Mutations in a minibinder against an S4 domain protein

A methionine on a target helix, followed by an alanine and a glycine, is the most distinctive residue of this site, offering a long, greasy side chain beside very small ones. The target is an RNA-binding S4 domain-containing protein from Alphaproteobacteria, possibly just one domain of it.

Target sequence: MKPGKTRADVALVDRGLVESRAKAQALLMAGQVFSKEARITKAGQMIGDDQPLRCAASPIHGFPGVG

Starting binder, 87 residues: DDDDDDDDFNEDEKIEIIKLAIKLLKEVIRRLKKNGGEFSKESLEEYAERFSYMLKYIKKLVKKDPKFKKYYDEFYKLFKKFKKLIQ

A model of the two together, with the target as the first chain:
Amino acid sequence: MKPGKTRADVALVDRGLVESRAKAQALLMAGQVFSKEARITKAGQMIGDDQPLRCAASPIHGFPGVG
Amino acid sequence: DDDDDDDDFNEDEKIEIIKLAIKLLKEVIRRLKKNGGEFSKESLEEYAERFSYMLKYIKKLVKKDPKFKKYYDEFYKLFKKFKKLIQ
């Protein structure tokens, strides 16, 4: 049990923002993930439990989380 | 001491990541051909940067496992089309 920080790809899945770590990585590489105004691009970046994450609206229909 | 390298993904996950990257690039190319004006210059530059990063990621996978070469060749071909479309 290691509270406090989680990889960005895992955090996105755990928070229900994407459906798989593979999709999380694709979204991160695509520059679609932010913490407030900061772009998050590395799947292994450590994210704090209180650190916000959001996915920007994608110009590609259905890319994150639709299949 | 924490490990954050690419080996965190298994082979099937890596294939899924690459297929999603190809899907994204294909869709951006399709939209550029249909209505290039929907993209600002700034967003196109961001996409160019992101696709370059994806190309580097896939190239590293190919160096470790040549089975990914067909995906790299496809992505690279699409990337060249994208670059030509945005000048």

Nothing here is measured in a lab: both the structures and the effects of mutations are computed. Each mutant alters the binder and is compared with the working design, the best so far.

1. Phe9 to Leu, Leu24 to Ala and Arg50 to Asn. Predicted affinity drops sharply. In the starting binder, Phe9 lies against target Arg21 and Gln25, Leu24 meets target Ile60 and Phe63, and Arg50 hydrogen-bonds to the backbone of target Met29. All three side chains shrink, and the mutant finds no reliable placement, so the loss cannot be apportioned.

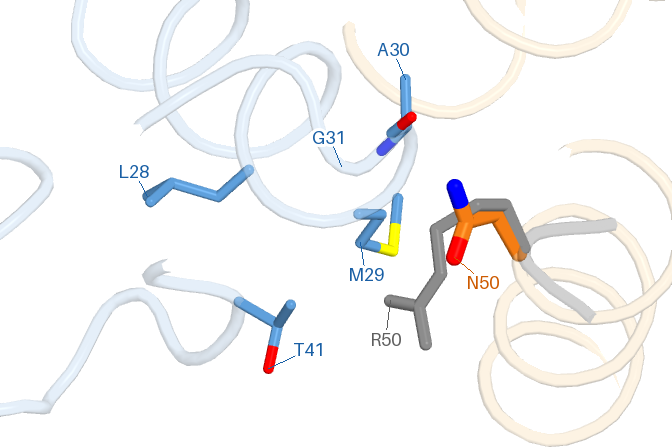
Arg50 to Asn, overlaid on the earlier pose near target Met29, Ala30 and Gly31, with the old side chain gray, the new one orange and target residues blue. Dashes in these pictures mark polar contacts in a single prediction; some don't hold up in repeat predictions, and the text doesn't count them.

2. Glu46 to Phe. With this mutation, the modelled binder holds the target more firmly. Glu46 forms a salt bridge with target Arg39, whereas the ring rests against that arginine and target Gly31, which binder Arg50 stops touching. Covering the flat surface by a glycine is apparently worth more than the charge pair. Phe46 joins the working design.

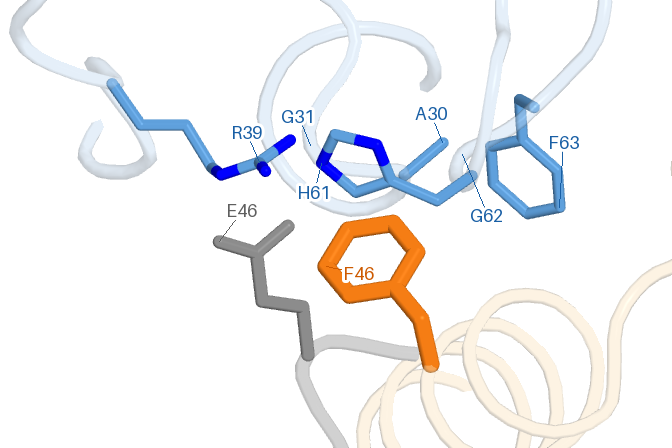
Glu46 to Phe beside target Gly31 and Arg39.

3. Tyr57 to Leu. This presumably makes the binder inferior to the working design. Tyr57 leans on target Met29, which leucine only grazes. The pose shifts and binder Tyr53 loses the methionine too, suggesting that the ring at 57 helps seat the second helix.

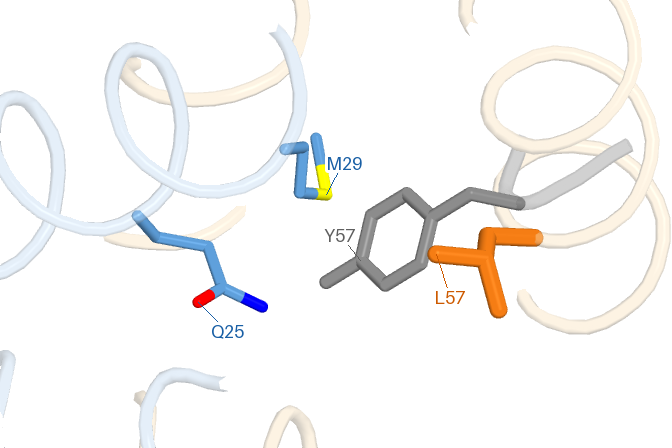
Tyr57 to Leu beside target Gln25 and Met29.

4. Asp8 to Glu, Glu27 to Leu and Phe46 to Tyr. Computationally, this mutant binds less well. Glu8 keeps the salt bridge to target Arg21, Leu27 newly reaches target Ile60 and Phe63, and Tyr46 adds a hydrogen bond to the backbone of target Leu28. But the binder moves, and its Arg50 and Tyr53 both let go of target Met29. Those losses may outweigh the gains.

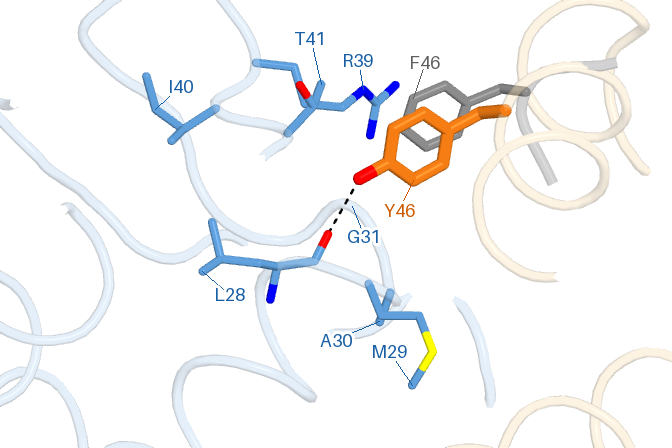
Phe46 to Tyr near target Leu28, Gly31, Arg39 and Thr41, with the old binder overlaid on the new pose.

5. Arg31 to Ala. Predicted affinity is roughly maintained. Arg31, which initially bonds to the backbone of target Pro59, has no stable partner in the working design, so there seems little to lose. Alanine touches target Ile60 in a shifted pose without clear benefit, and Arg31 stays.

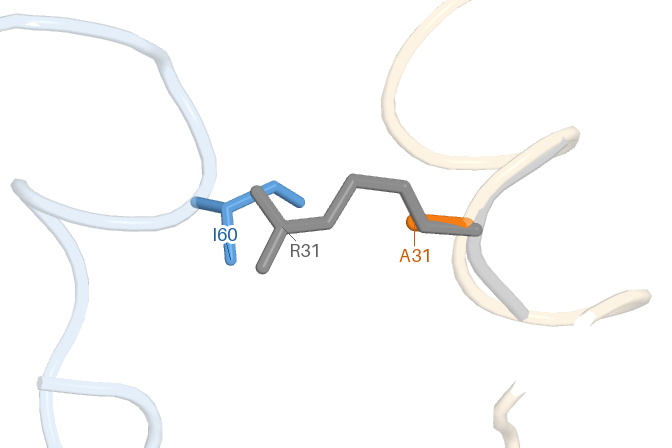
Arg31 to Ala beside target Ile60, with the old binder overlaid on the new pose.

6. Glu13 to Leu. Predicted affinity falls steeply. Either side chain merely brushes target Ala22, and a hydrogen bond from binder Glu16 to target Ser20 disappears. These contacts do not explain so large a loss.

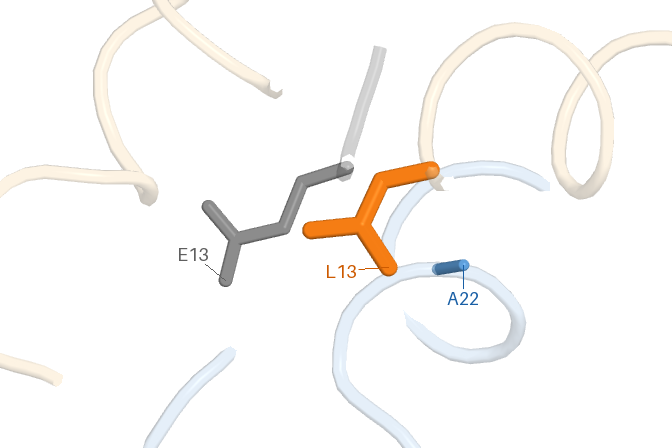
Glu13 to Leu beside target Ala22.

7. Phe9 to Lys, Ile17 to Gln and Tyr57 to Ile. The modelled binder holds the target far less firmly and has no dependable pose. Phe9 and Ile17 normally cover the stretch around target Arg21, Ala22 and Gln25, while Tyr57 meets target Met29. Making that first patch polar is plausibly costly, but the three effects cannot be separated.

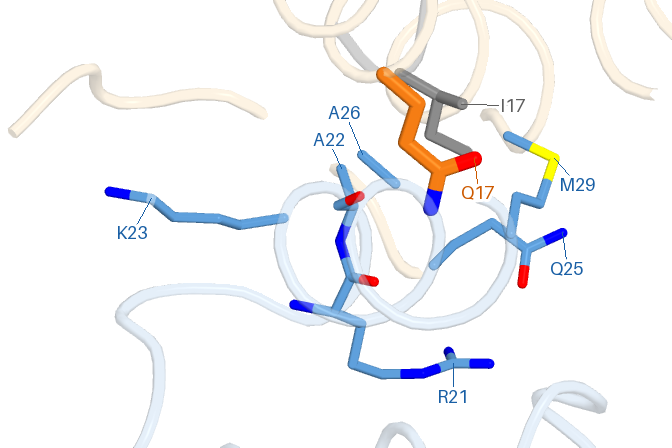
Ile17 to Gln, overlaid on the earlier pose near target Ala22 and Gln25.

8. Tyr53 to Trp. The result is expected to be a poorer binder than the working design. Tyrosine sits against target Met29, while tryptophan makes no lasting contact with the target. Being aromatic is evidently not enough, and the larger ring may not fit.

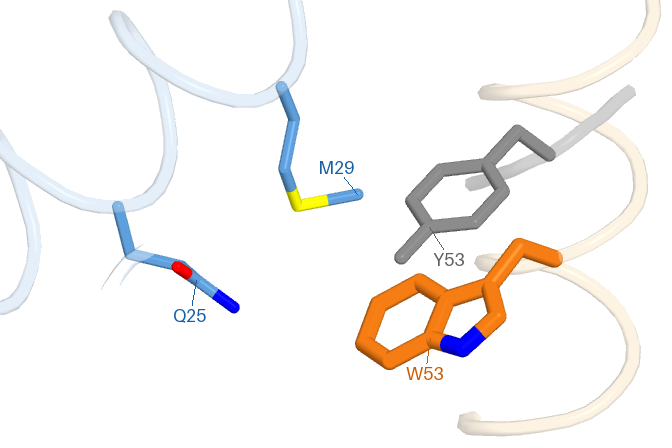
Tyr53 to Trp beside target Gln25 and Met29.

9. Asp7 to Val, Glu16 to Lys and Leu24 to Phe. Computationally, this mutant compares favorably with the working design. Lys16 trades a hydrogen bond to target Ser20 for a salt bridge with target Glu19. Leu24 by now only skims target Ala26 and Ala30, whereas Phe24 settles against target Ala30 and Gln32 as the pose shifts. Val7 stays peripheral. Charge pairing and better filling could both help, though neither is isolated, and all three mutations are carried forward.

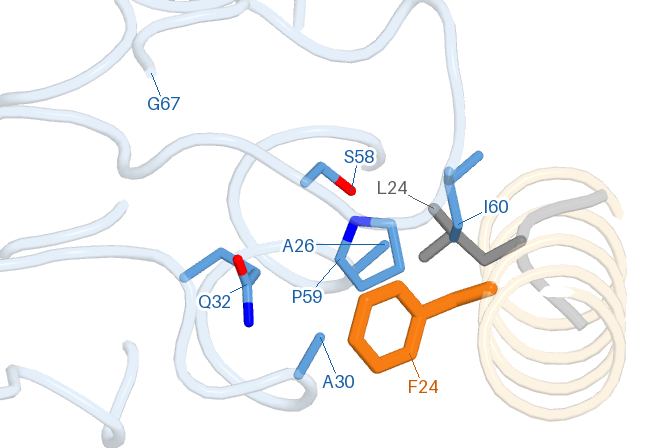
Leu24 to Phe among target Ala26, Ala30, Gln32 and Pro59.

10. Ile17 to Leu. Modelled affinity decreases greatly. Isoleucine covers target Ala22 and Gln25; leucine leaves Ala22 and reaches toward target Ala26 and Met29, and binder Lys16 loses its salt bridge. Since the two side chains are isomers, shape probably matters here more than hydrophobicity.

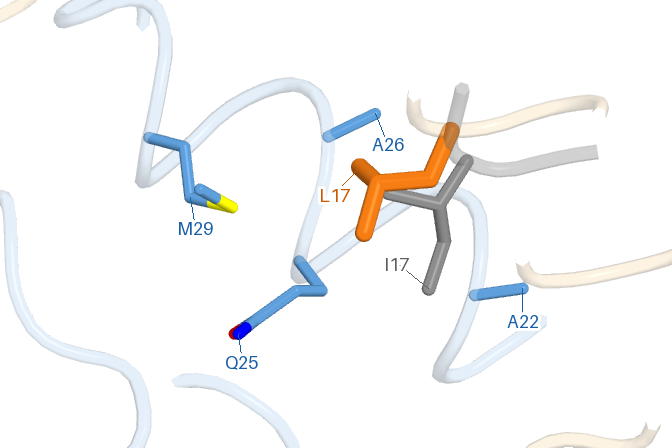
Ile17 to Leu beside target Ala22, Gln25, Ala26 and Met29.

11. Arg50 to Ser. Predicted affinity goes far down, and no convincing pose remains. Arginine hydrogen-bonds to the backbone of target Met29 and lies along target Ala30 and Thr41. Serine is presumably too short for either job, and this single mutation marks Arg50 as a likely anchor.

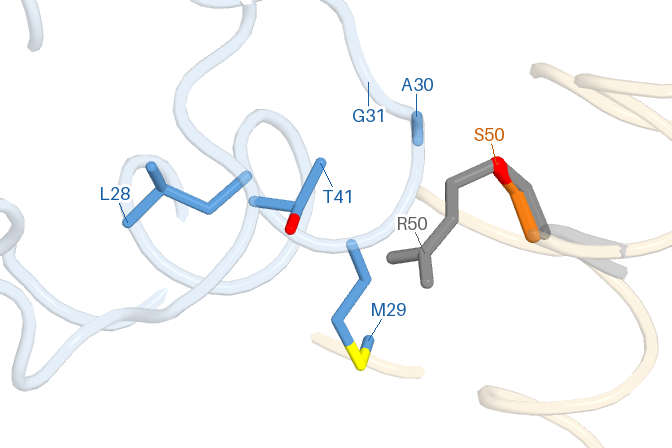
Arg50 to Ser, overlaid on the earlier pose near target Met29, Ala30 and Thr41.

12. Lys16 to Ser, Phe24 to Lys and Met54 to Phe. The modelled hold on the target is much weaker. Ser16 gives up the salt bridge to target Glu19. Lys24 hydrogen-bonds to target Gln32 but leaves target Ala30, while Phe54 keeps the methionine's partners, target Met29 and Ala30. The pose shifts, and any of the three could be responsible.

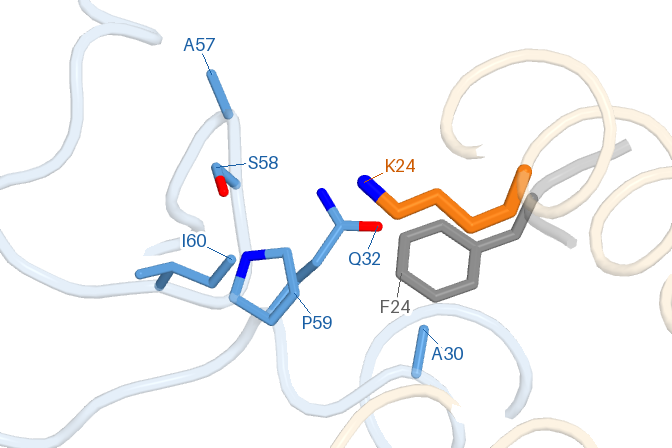
Phe24 to Lys near target Ala30, Gln32 and Pro59.

13. Leu20 to Ile. This presumably makes the binder superior to the working design. Isoleucine retains target Lys23 and Ala26 but releases target Phe63, which now meets binder Glu42 and Ser43. The different branching may free that ring to lie against the second helix. Ile20 is kept.

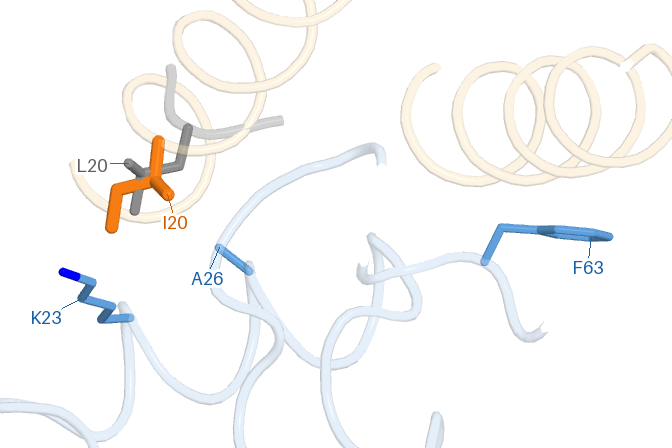
Leu20 to Ile beside target Lys23, Ala26 and Phe63.

14. Tyr47 to Leu. In the computation, this mutant binds less favorably. Tyr47 rests on target Pro59 and hydrogen-bonds to its backbone and to target Gln32. Leucine has no hydroxyl and hardly reaches Gln32. Binder Glu27 and Phe39 also lose the proline, so the tyrosine seems to organize this corner.

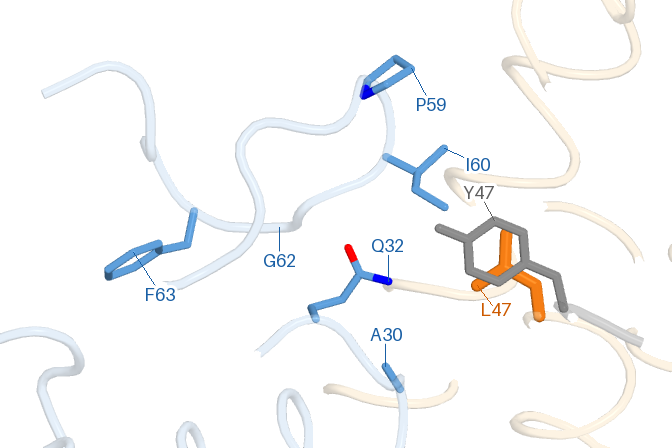
Tyr47 to Leu near target Gln32, Pro59 and Phe63.

15. Asp8 to Gly, Ser43 to Glu and Tyr53 to Leu. Predicted affinity decreases. Asp8 has no steady partner at this stage, and Gly8 gains a backbone hydrogen bond to target Arg21. However, Glu43 abandons target Phe63 and Leu53 abandons target Met29. The latter echoes mutant 8, although it is not isolated here.

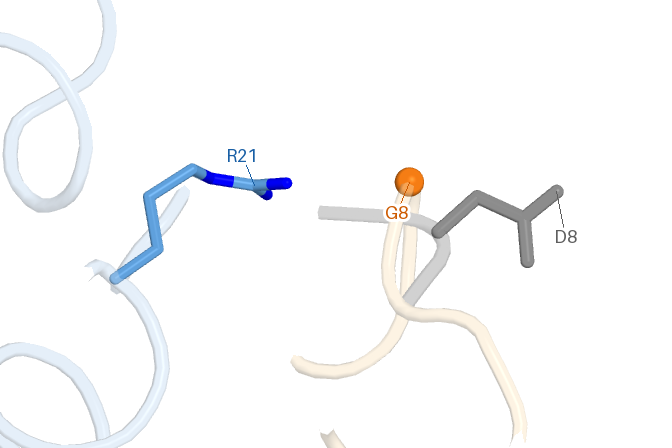
Asp8 to Gly beside target Arg21, with the old binder overlaid on the new pose.

16. Phe9 to Leu, Ile17 to Phe and Ser43 to Glu. Predicted affinity plunges. Leu9 loses target Ala22, Glu43 again loses target Phe63, and Phe17 spreads onto target Ala26 and Met29. The binder shifts, pulling its Glu27 and Val28 off target Pro59. As in mutant 10, a wider reach from position 17 accompanies a worse result.

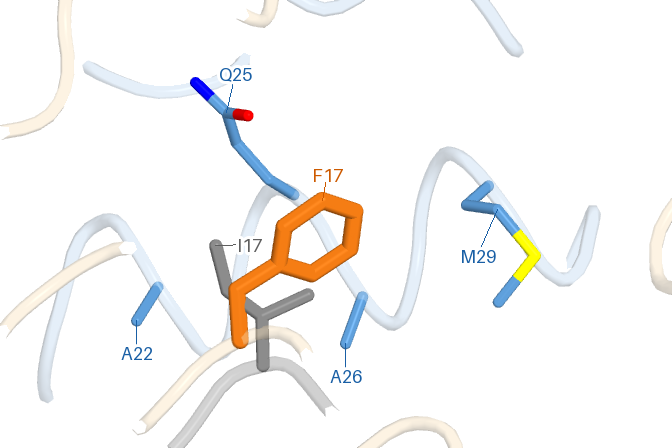
Ile17 to Phe beside target Ala22, Gln25, Ala26 and Met29.

17. Asp3 to Tyr, Tyr47 to Trp and Tyr57 to Ile. The modelled binder grips the target much less firmly. Tyr3 scarcely reaches target Gln25, and Ile57 still touches target Met29. Trp47 lies against target Phe63, forfeiting the hydrogen bonds to target Gln32 and Pro59. That loss resembles mutant 14 and probably contributes.

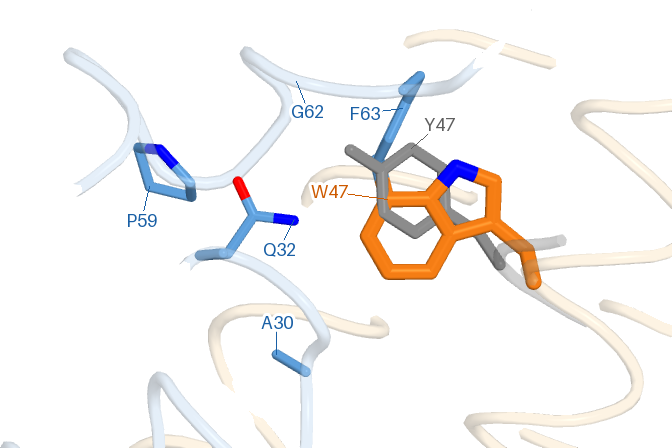
Tyr47 to Trp near target Gln32, Pro59 and Phe63.

18. Phe9 to Met, Lys16 to Glu and Tyr53 to Pro. The expected binding is far inferior to the working design's. Met9 loses target Ala22, Glu16 cannot pair with the like-charged target Glu19, and Pro53 makes only glancing contact with target Met29. Proline may also distort the second helix.

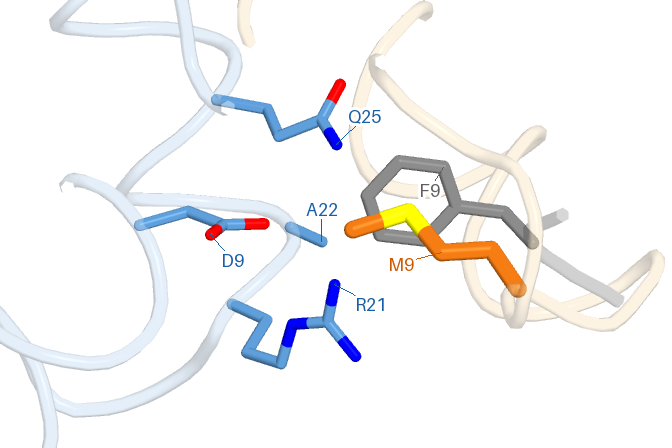
Phe9 to Met beside target Arg21, Ala22 and Gln25.

19. Glu13 to Tyr, Ile17 to Val and Arg50 to Trp. Computationally, this mutant binds very unfavorably, with no trustworthy pose. It alters the residues facing target Ala22 and removes the arginine that bonds to the backbone of target Met29. Each position has already proved sensitive alone, so none can be singled out.

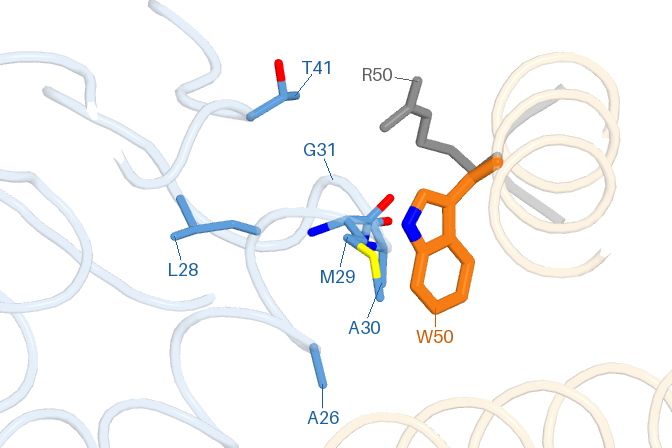
Arg50 to Trp, overlaid on the earlier pose near target Met29, Ala30 and Gly31.

The best design overall is mutant 13, which carries Val7, Lys16, Ile20, Phe24 and Phe46. It is predicted to bind far better than the start, with a confidently modelled interface.

Final sequence: DDDDDDVDFNEDEKIKIIKIAIKFLKEVIRRLKKNGGEFSKESLEFYAERFSYMLKYIKKLVKKDPKFKKYYDEFYKLFKKFKKLIQ

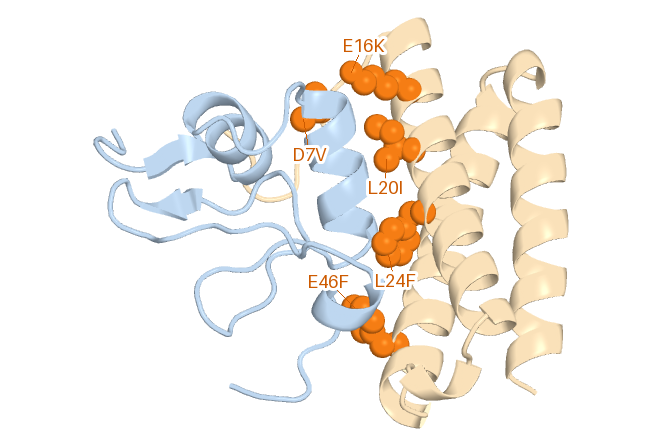
The final complex, with the target pale blue, the binder pale orange and side chains that differ from the start as orange spheres.

The predictions favor a binder that surrounds target Met29, with Tyr53, Met54 and Tyr57 against its side chain and the long Arg50 hydrogen-bonding to its backbone. Nearby, they favor Phe46 over target Gly31 and Arg39, and Tyr47, whose ring and hydroxyl suit target Pro59 and Gln32. Along the target helix from Ala22 to Ala26, they prefer isoleucine to leucine at binder positions 17 and 20. Phe9 by target Arg21, a positive Lys16 by target Glu19 and an aromatic Phe24 over target Ala30 also look useful, though the evidence comes only from combined mutations.

The predictions argue against replacing Arg50 or Ile17, exchanging the three interface tyrosines for leucine or bulkier rings where those are tried, and putting a hydrophobic residue in place of Glu13, despite its slight contact. Binder Arg31 appears more tolerant. Above all, they disfavor new contacts that come at the expense of the hold on target Met29 or Pro59.